Q: The target is a bacterial 4a-hydroxytetrahydrobiopterin dehydratase, with this sequence: MIMSAEEIQNELKNLPNWDNNEDRAIVREYKFSNYLDGIEFVKEVAAHAENVQHHPKITIDHTQVTISFTTVDQGGVTEKDFNAAKEVERLAEDVQ

The starting antibody Fv, numbered sequentially along each chain, is: VH: QITLKESGPTLVKPTQTLTLTCTVSGFLVSERYVHWIRQPPGKALEWLGVIKHYDDKDYNAAFMSRLTITKDNSKNQVVLTMNNMDPVDTATYYCARLRKKQSTLTYWGQGTLVTVSS VL: DIQMTQSPSSLSASVGDRVTITCKASQDINERLAWYQQKPGKAPKLLIYDASSRYTGVPDRFSGSGYGTDFTFTISSLQPEDIATYFCQQNYIRPWTFGQGTKLEIK

Predicted starting complex, target first:
């Protein structure tokens, strides 16, 4: 179920480093000490995304990786996007 | 409380296969990386490899031809297998884990001595 | 692979002395350097990460500095319980590599 702007902001309190992108997506930028650590992070995120069949937009700019979640078939942000963001936070703990 | 413990100690003969089991508590091997490191007597530590969240692995190239790291999520264990052991492989073997966000090995097992001799 | 060259290989000092150990990386590793203490028969203990940050519970007599290739570890006032081997590790690029260690003894 698509979340309202207020619901998105309330859930973001539990993800303080994630931002609301115009109620269309939630997004975070991660920075790594070197390029290959960022690539390892992307591989971990990709493996999780494929396992749960919910894929983010991933942008790699040298040592900065941006992860963006939205629920495309519903046209907005859902609880699924927040659950995925929480897992991405956990995955980053061994690479960052 | 986070703990890691290596099986052993182990005596193997040259050419035999070493198998070590790291049993952990305080975290799930499905959710955290586990690293293997060894220390030959009186020598520097050597990083062997890591098993990641979804069974992907990264091995030190010096050992990758004979090294396999696997895990069993249901037993909360990580297993190191090293083929074709040689007396130079005699060392204390450790499993270890990072603390989050520092890429530094904070939690170490007590270590287990592996002796390779005829 | 990045070679870590540590000096001195052994050191003898008196309680209360300032002790300095250096570590040199064969290439730039930014601040991605850790210092460990290891006592005989025990696993290493992390003291310093990111070149200069003290790990939780580590006494403030232990410190580190450096960036790039040249790093220094200091014990400001040596205590009897500091007898150990100390070594550096780079965690910039895998395989992670370690210095050969400095054995510290009390006179």
């Amino acid at each position: 179920m698509i979340m309202s702007a207020e619901e998105i902001q309330n859930e973001l309190k539990n993800l303080p480093n994630w931002d609301n992108n115009e109620d269309r997506a939630i997004v975070r930028e991660y920075k790594f000490s070197n390029y290959l650590d960022g690539i390892e992070f992307v591989k971990e995120v990709a493996a999780h995304a494929e396992n749960v069949q919910h894929h983010p937009k991933i942008t790699i700019d040298h040592t900065q990786v941006t992860i963006s979640f939205t629920t495309v078939d519903q046209g907005g942000v859902t609880e699924k996007d927040f659950n995925a963001a929480k897992e991405v936070e956990r995955l980053a703990e061994d690479v960052q | 409380q986070i703990t890691l413990k290596e099986s052993g100690p182990t005596l193997v003969k040259p050419t035999q296969t070493l198998t070590l089991t790291c049993t952990v508590s305080g975290f799930l091997v499905s959710e955290r990386y586990v690293h293997w490191i060894r220390q030959p007597p009186g020598k520097a530590l050597e990083w062997l490899g890591v098993i990641k969240h979804y069974d992907d692995k990264d091995y030190n190239a010096a050992f990758m031809s004979r090294l396999t790291i696997t895990k069993d999520n249901s037993k909360n264990q990580v297993v190191l297998t090293m083929n074709n052991m040689d007396p130079v492989d005699t060392a204390t073997y450790y499993c270890a884990r990072l603390r989050k966000k520092q890429s530094t090995l904070t939690y170490w097992g007590q270590g287990t001595l592996v002796t390779v001799s005829s | 692979d990045i070679q870590m060259t540590q000096s001195p290989s052994s050191l003898s000092a008196s309680v209360g002395d300032r002790v300095t150990i250096t570590c040199k990386a064969s290439q730039d590793i930014n601040e991605r350097l850790a210092w460990y203490q290891q006592k005989p028969g025990k696993a290493p203990k992390l003291l310093i990460y990111d070149a200069s940050s003290r790990y939780t519970g580590v006494p403030d007599r232990f410190s580190g500095s450096g960036y790039g290739t040249d790093f220094t570890f200091t014990i400001s006032s040596l205590q009897p319980e500091d007898i150990a081997t100390y070594f550096c590790q780079q965690n910039y690029i895998r395989p992670w590599t370690f210095g050969q260690g400095t054995k510290l003894e009390i006179k």

A: All structures and outcomes here are computed predictions, plausible but untested by experiment.

Q: What comes of Y to L at heavy position 54, with R to K at light position 32?

A: A large predicted loss. In the parent, heavy Y54 lies against target A47, H48 and N51 and hydrogen-bonds to H48, while light R32 touches target S33. The variant cannot be placed reliably, so its contacts are unknown, though leucine lacks tyrosine's ring and hydroxyl.

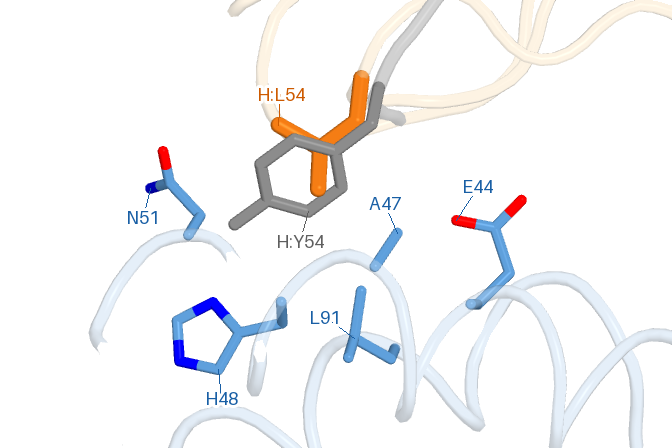
Y to L at heavy 54, overlaid on the parent's pose near target A47, H48 and N51, with the old side chain gray, the new orange and target residues blue. In every panel, a dashed line is a polar contact in that particular model; some don't hold up in repeat predictions, and the text doesn't count them.

Q: And D to N at heavy position 56, with T to K at heavy position 104?

A: This variant scores above the parent and replaces it. Heavy 56 trades a salt bridge with target K43 for a hydrogen bond to target E44, which plausibly prefers a neutral amide neighbor. Elsewhere, heavy R97 takes over from heavy R32 in pairing with target D94, and heavy K100 pairs with target D37. Heavy 104 makes no lasting contact either way, but neither substitution can be credited alone.

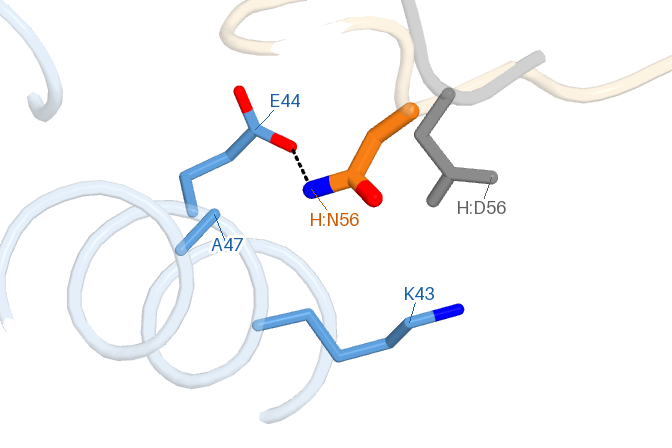
D to N at heavy 56, beside target K43, E44 and A47.

Q: What about E to Y at heavy position 31, with K to Y at heavy position 104?

A: The calculation strongly disfavors the pair. Heavy 31 still rests on target R90 but loses its backbone hydrogen bond there, and heavy 104 remains unengaged. Heavy Y33 lets go of target E40, and heavy R97 of target D94. These polar losses may outweigh the bonds gained elsewhere.

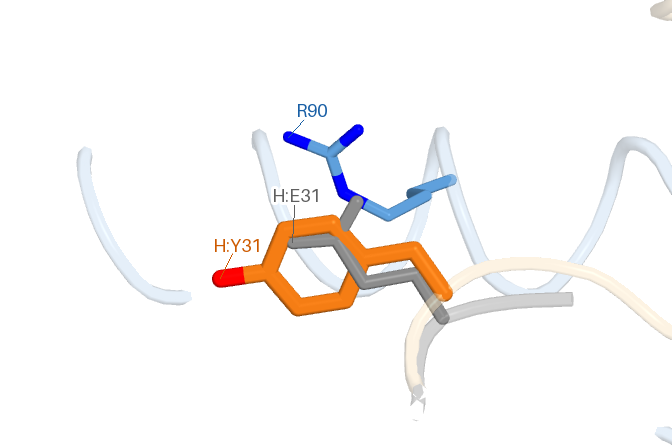
E to Y at heavy 31, beside target R90.

Q: How does R to K at light position 94 fare?

A: It gives a predicted gain and is carried forward. Both side chains form a salt bridge with target E40. Lysine supplies the same charge in a smaller group, but the contacts do not explain the preference.

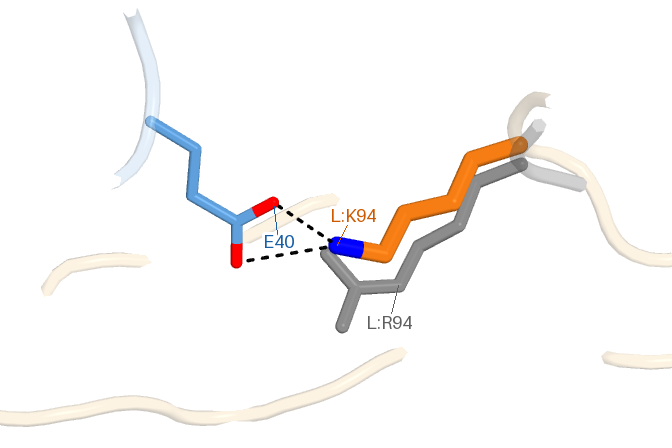
R to K at light 94, beside target E40.

Q: And Y to R at heavy position 33?

A: That scores far below the parent. The tyrosine hydrogen-bonds to target E40, fits against target E40, E44 and D94, and has a backbone hydrogen bond with D94. Arginine forms salt bridges with both glutamates but loses the close fit against them and the backbone bond. Here the ring's shape seems to matter more than complementary charge.

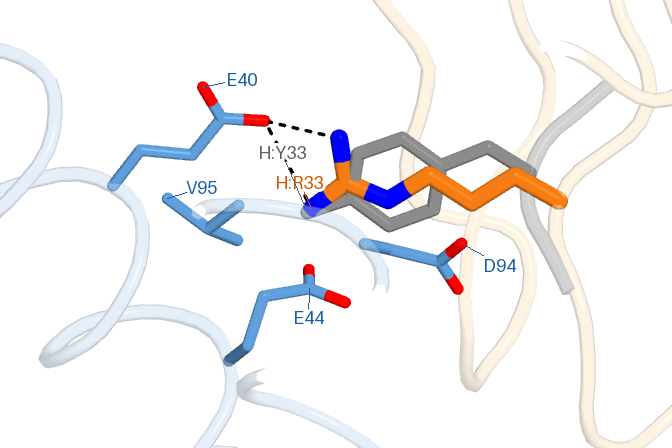
Y to R at heavy 33, among target E40, E44, D94 and V95.

Q: What does K to Y at heavy position 52 do?

A: It brings a large predicted loss. Either residue lies against target E40 and E44, but lysine's salt bridge with E40 becomes a hydrogen bond, and heavy Y33 loses its own bond to that glutamate. This position probably needs a positive charge facing the acidic pair.

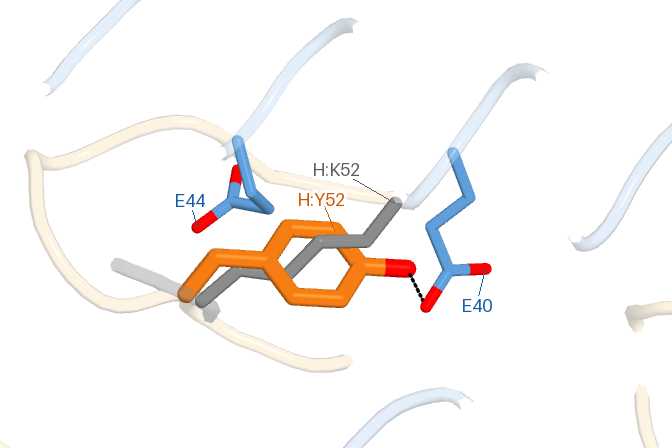
K to Y at heavy 52, beside target E40 and E44.

Q: And R to D at heavy position 32?

A: It is heavily disfavored by the calculation. Arginine leans on target R90, despite their like charges, and forms a salt bridge with target E93. Aspartate gives up both and sits near target D94, where repulsion is likely. Neighboring heavy E31 and Y33 also lose contacts.

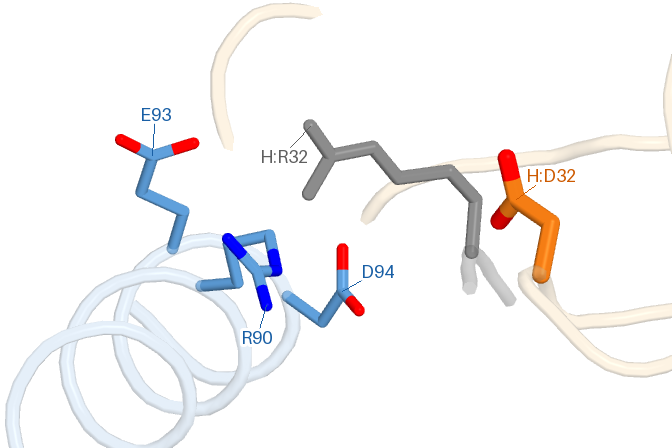
R to D at heavy 32, near target R90, E93 and D94.

Q: What about H to P at heavy position 53, with R to K at light position 32?

A: The calculation favors this variant, which becomes the parent. Proline drops histidine's hydrogen bonds with target E44 and R90 but keeps contact with target L91, a natural partner for a nonpolar ring. Heavy Y54 now reaches target L91 and hydrogen-bonds to target E87, so proline may settle the loop helpfully. Light 32 goes from no lasting contact to grazing target S33, and its share of the gain is unknown.

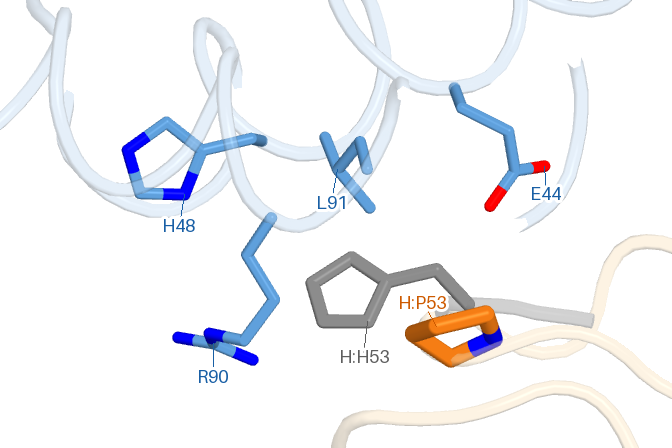
H to P at heavy 53, among target E44, H48, R90 and L91.

Q: How about Y to N at heavy position 33, with D to Y at heavy position 58?

A: Together they score below the parent. Heavy N33 holds on to target D94 but loses tyrosine's hydrogen bond and contact with target E40. Heavy Y58 rests against that glutamate, replacing a like charge. That looks helpful, so the shorter side chain at heavy 33 is the likelier cost, though it is not isolated.

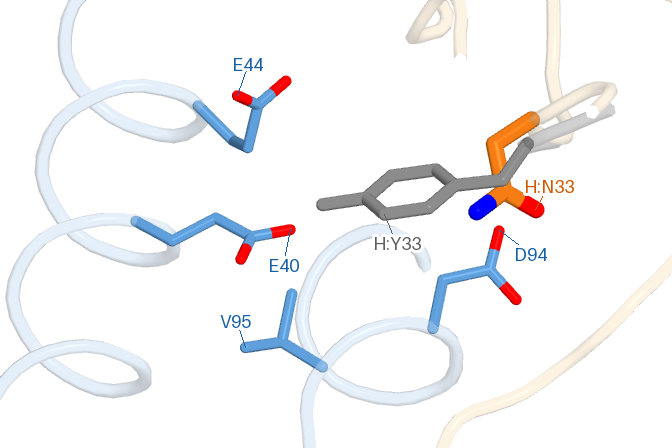
Y to N at heavy 33, among target E40, E44, D94 and V95.

Q: And Y to M at heavy position 54, with K to H at heavy position 100?

A: The result is a predicted loss. Methionine keeps much of the nonpolar contact and adds a backbone bond with target E44, but tyrosine's hydrogen bonds to target H48 and E87 disappear. Heavy 100 loses its salt bridge with target D37 and its fit against target V95 and Q96, only brushing the latter. Either change could be responsible.

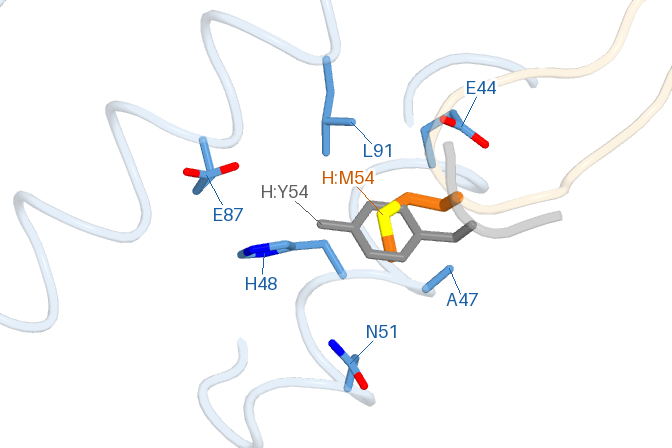
Y to M at heavy 54, near target A47, H48, E87 and L91.

Q: What happens with R to G at heavy position 32 and N to V at heavy position 56?

A: The variant scores far below the parent. Glycine, with no side chain, abandons target R90 and E93 and only skims target D94. Valine sits against target K43 and E44 but cannot make asparagine's hydrogen bond to E44. Both remove polar links, and heavy Y33 also shifts from target E40 to E44.

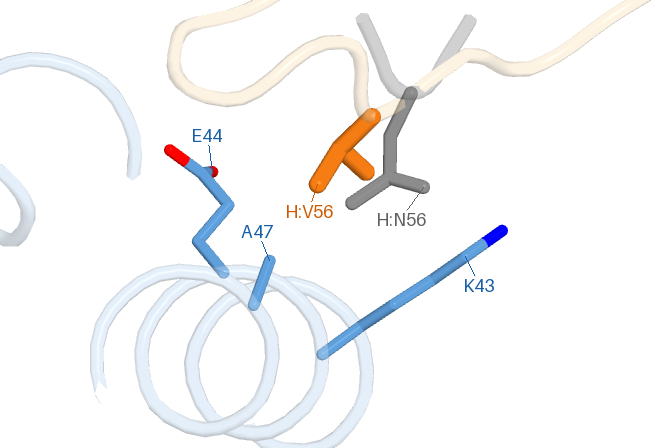
N to V at heavy 56, beside target K43, E44 and A47.

Q: And E to A at heavy position 31, with N to W at heavy position 56?

A: The predicted loss is large. Alanine has only a backbone hydrogen bond with target R90, where glutamate forms a salt bridge in the parent. Tryptophan bonds to the backbone of target K43 instead of to target E44, and heavy Y54 loses target E87 and L91. The bulk may disturb the loop, but the missing charge could matter as much.

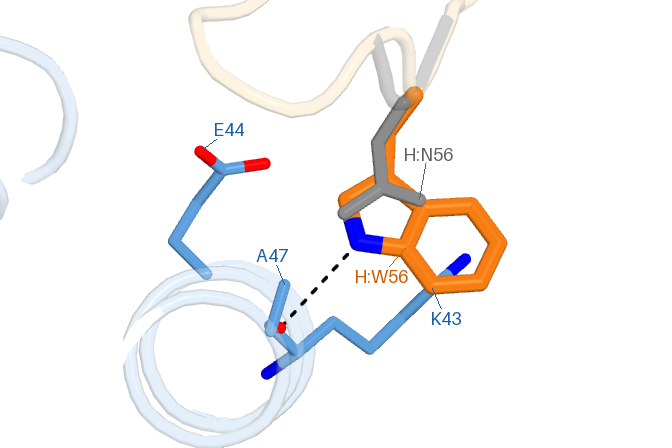
N to W at heavy 56, beside target K43, E44 and A47.

Q: What about E to K at heavy position 31, with K to Y at heavy position 52?

A: This is strongly disfavored by the calculation. Heavy 31 loses its salt bridge with target R90 and scarcely reaches target E93. Heavy 52 leaves target E40 and E44 for R90, suggesting that the binder shifts when both charge pairs are broken.

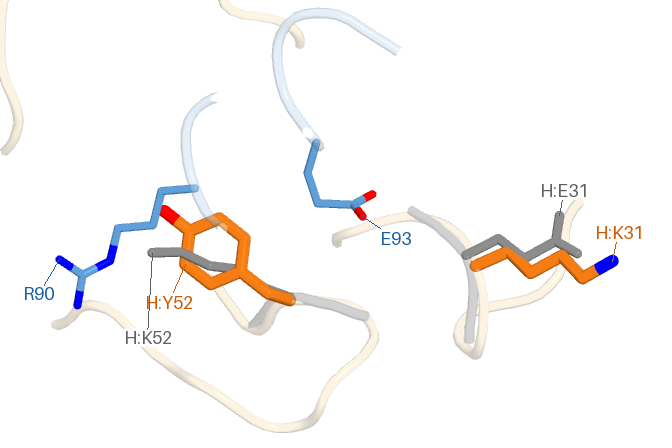
K to Y at heavy 52 and E to K at heavy 31, near target R90 and E93, with the parent overlaid on the new pose.

Q: And N to D at heavy position 56, with R to Y at heavy position 97?

A: That scores below the parent. Heavy D56 regains its salt bridge with target K43 but puts a negative charge by target E44, where asparagine hydrogen-bonds. Heavy Y97 just grazes target D94, losing arginine's salt bridge. Both changes plausibly suit this acidic surface less well.

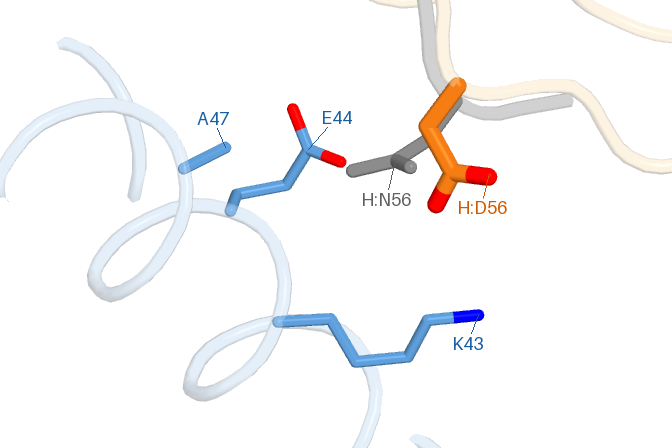
N to D at heavy 56, beside target K43, E44 and A47.

Q: How do R to E at heavy position 32 and R to K at heavy position 99 fare?

A: They produce a large predicted loss. Both arginines pair with target E93 in the parent. Heavy K99 switches to target D94, while heavy E32 brings a like charge near that aspartate. The resemblance to the aspartate variant at heavy 32 points toward the charge reversal, without clearing heavy 99.

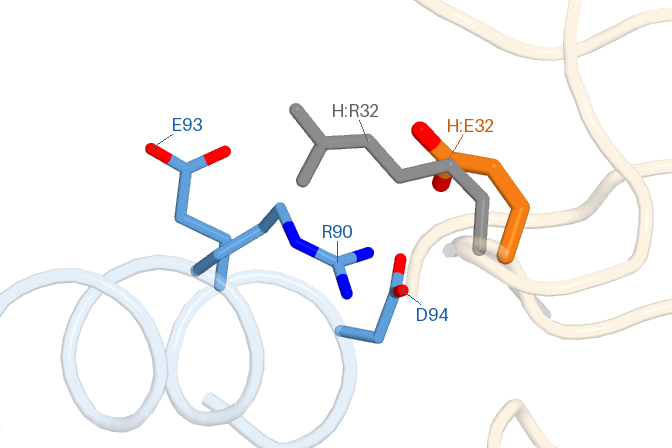
R to E at heavy 32, near target R90, E93 and D94.

Q: What does Y to R at heavy position 33 do in the current parent?

A: Again it scores far below. Arginine pairs with target E40 and E44, and this time keeps the backbone bond with target D94, so losing that bond cannot explain both results. Both times, the ring's fit against target E40 goes, as does heavy K52's, suggesting that tyrosine helps organize this patch.

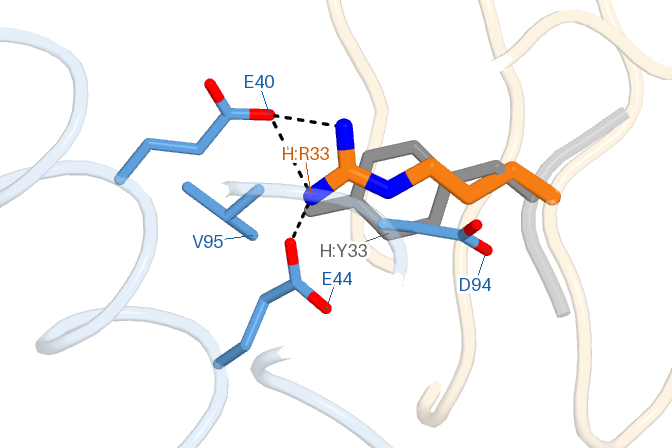
Y to R at heavy 33, among target E40, E44, D94 and V95.

Q: And E to D at heavy position 31, with R to D at heavy position 32?

A: The calculation disfavors them sharply. The parent's residues form salt bridges with target R90 and E93, respectively, but no dependable pose emerges for the variant. Its contacts are unknown, although the outcome fits the other acidic substitutions at heavy 32.

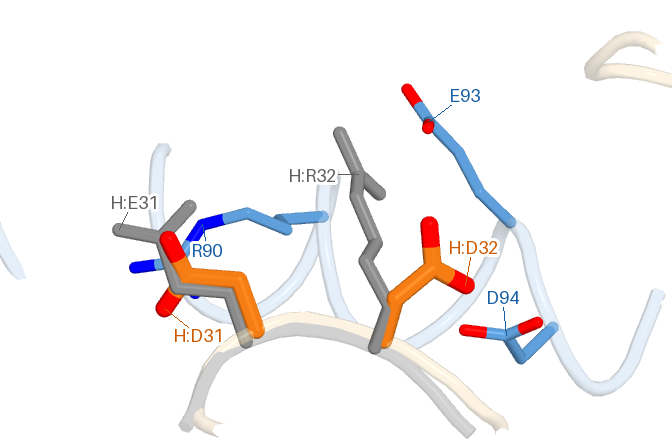
E to D at heavy 31 and R to D at heavy 32, overlaid on the parent's pose near target R90, E93 and D94.

Q: What about D to K at heavy position 58?

A: It is a predicted loss. Aspartate sits near the like-charged target E40, yet lysine finds no stable partner on the target, and heavy K100 slips off target Q96. The contacts do not clearly explain the result.

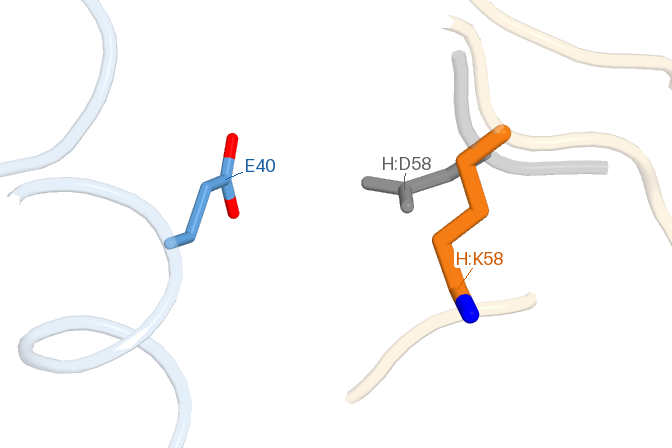
D to K at heavy 58, near target E40.

Q: Which design is best overall?

A: The one carrying heavy P53, N56 and K104 with light K32 and K94, which scores far above the start in the predictions: VH: QITLKESGPTLVKPTQTLTLTCTVSGFLVSERYVHWIRQPPGKALEWLGVIKPYDNKDYNAAFMSRLTITKDNSKNQVVLTMNNMDPVDTATYYCARLRKKQSKLTYWGQGTLVTVSS VL: DIQMTQSPSSLSASVGDRVTITCKASQDINEKLAWYQQKPGKAPKLLIYDASSRYTGVPDRFSGSGYGTDFTFTISSLQPEDIATYFCQQNYIKPWTFGQGTKLEIK

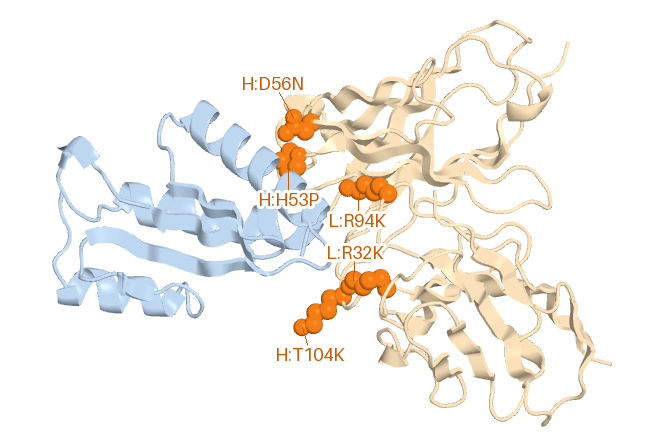
The whole final complex, with the target pale blue, the binder pale orange and side chains that differ from the start as orange spheres.

Q: What does this target want from a binder?

A: The predictions favor well-placed positive charges against its largely acidic helical surface: lysines at heavy 52 and light 94 for target E40, arginines at heavy 32 and 99 for target E93, heavy R97 for target D94 and heavy K100 for target D37. Heavy E31 supplies the opposite charge for target R90.

They also favor tyrosines that combine close fit with hydrogen bonding, at heavy 33 against target E40 and D94, and at heavy 54 among target H48, E87 and L91. Proline at heavy 53 and a neutral amide at heavy 56 appear suitable, though each arrives with a second substitution.

The calculation argues against acids at heavy 32, against replacing either tyrosine, and, less certainly, against hydrophobic residues at heavy 56. Adding positive charge merely because a target acid is nearby is also disfavored, as heavy 33 and 58 show.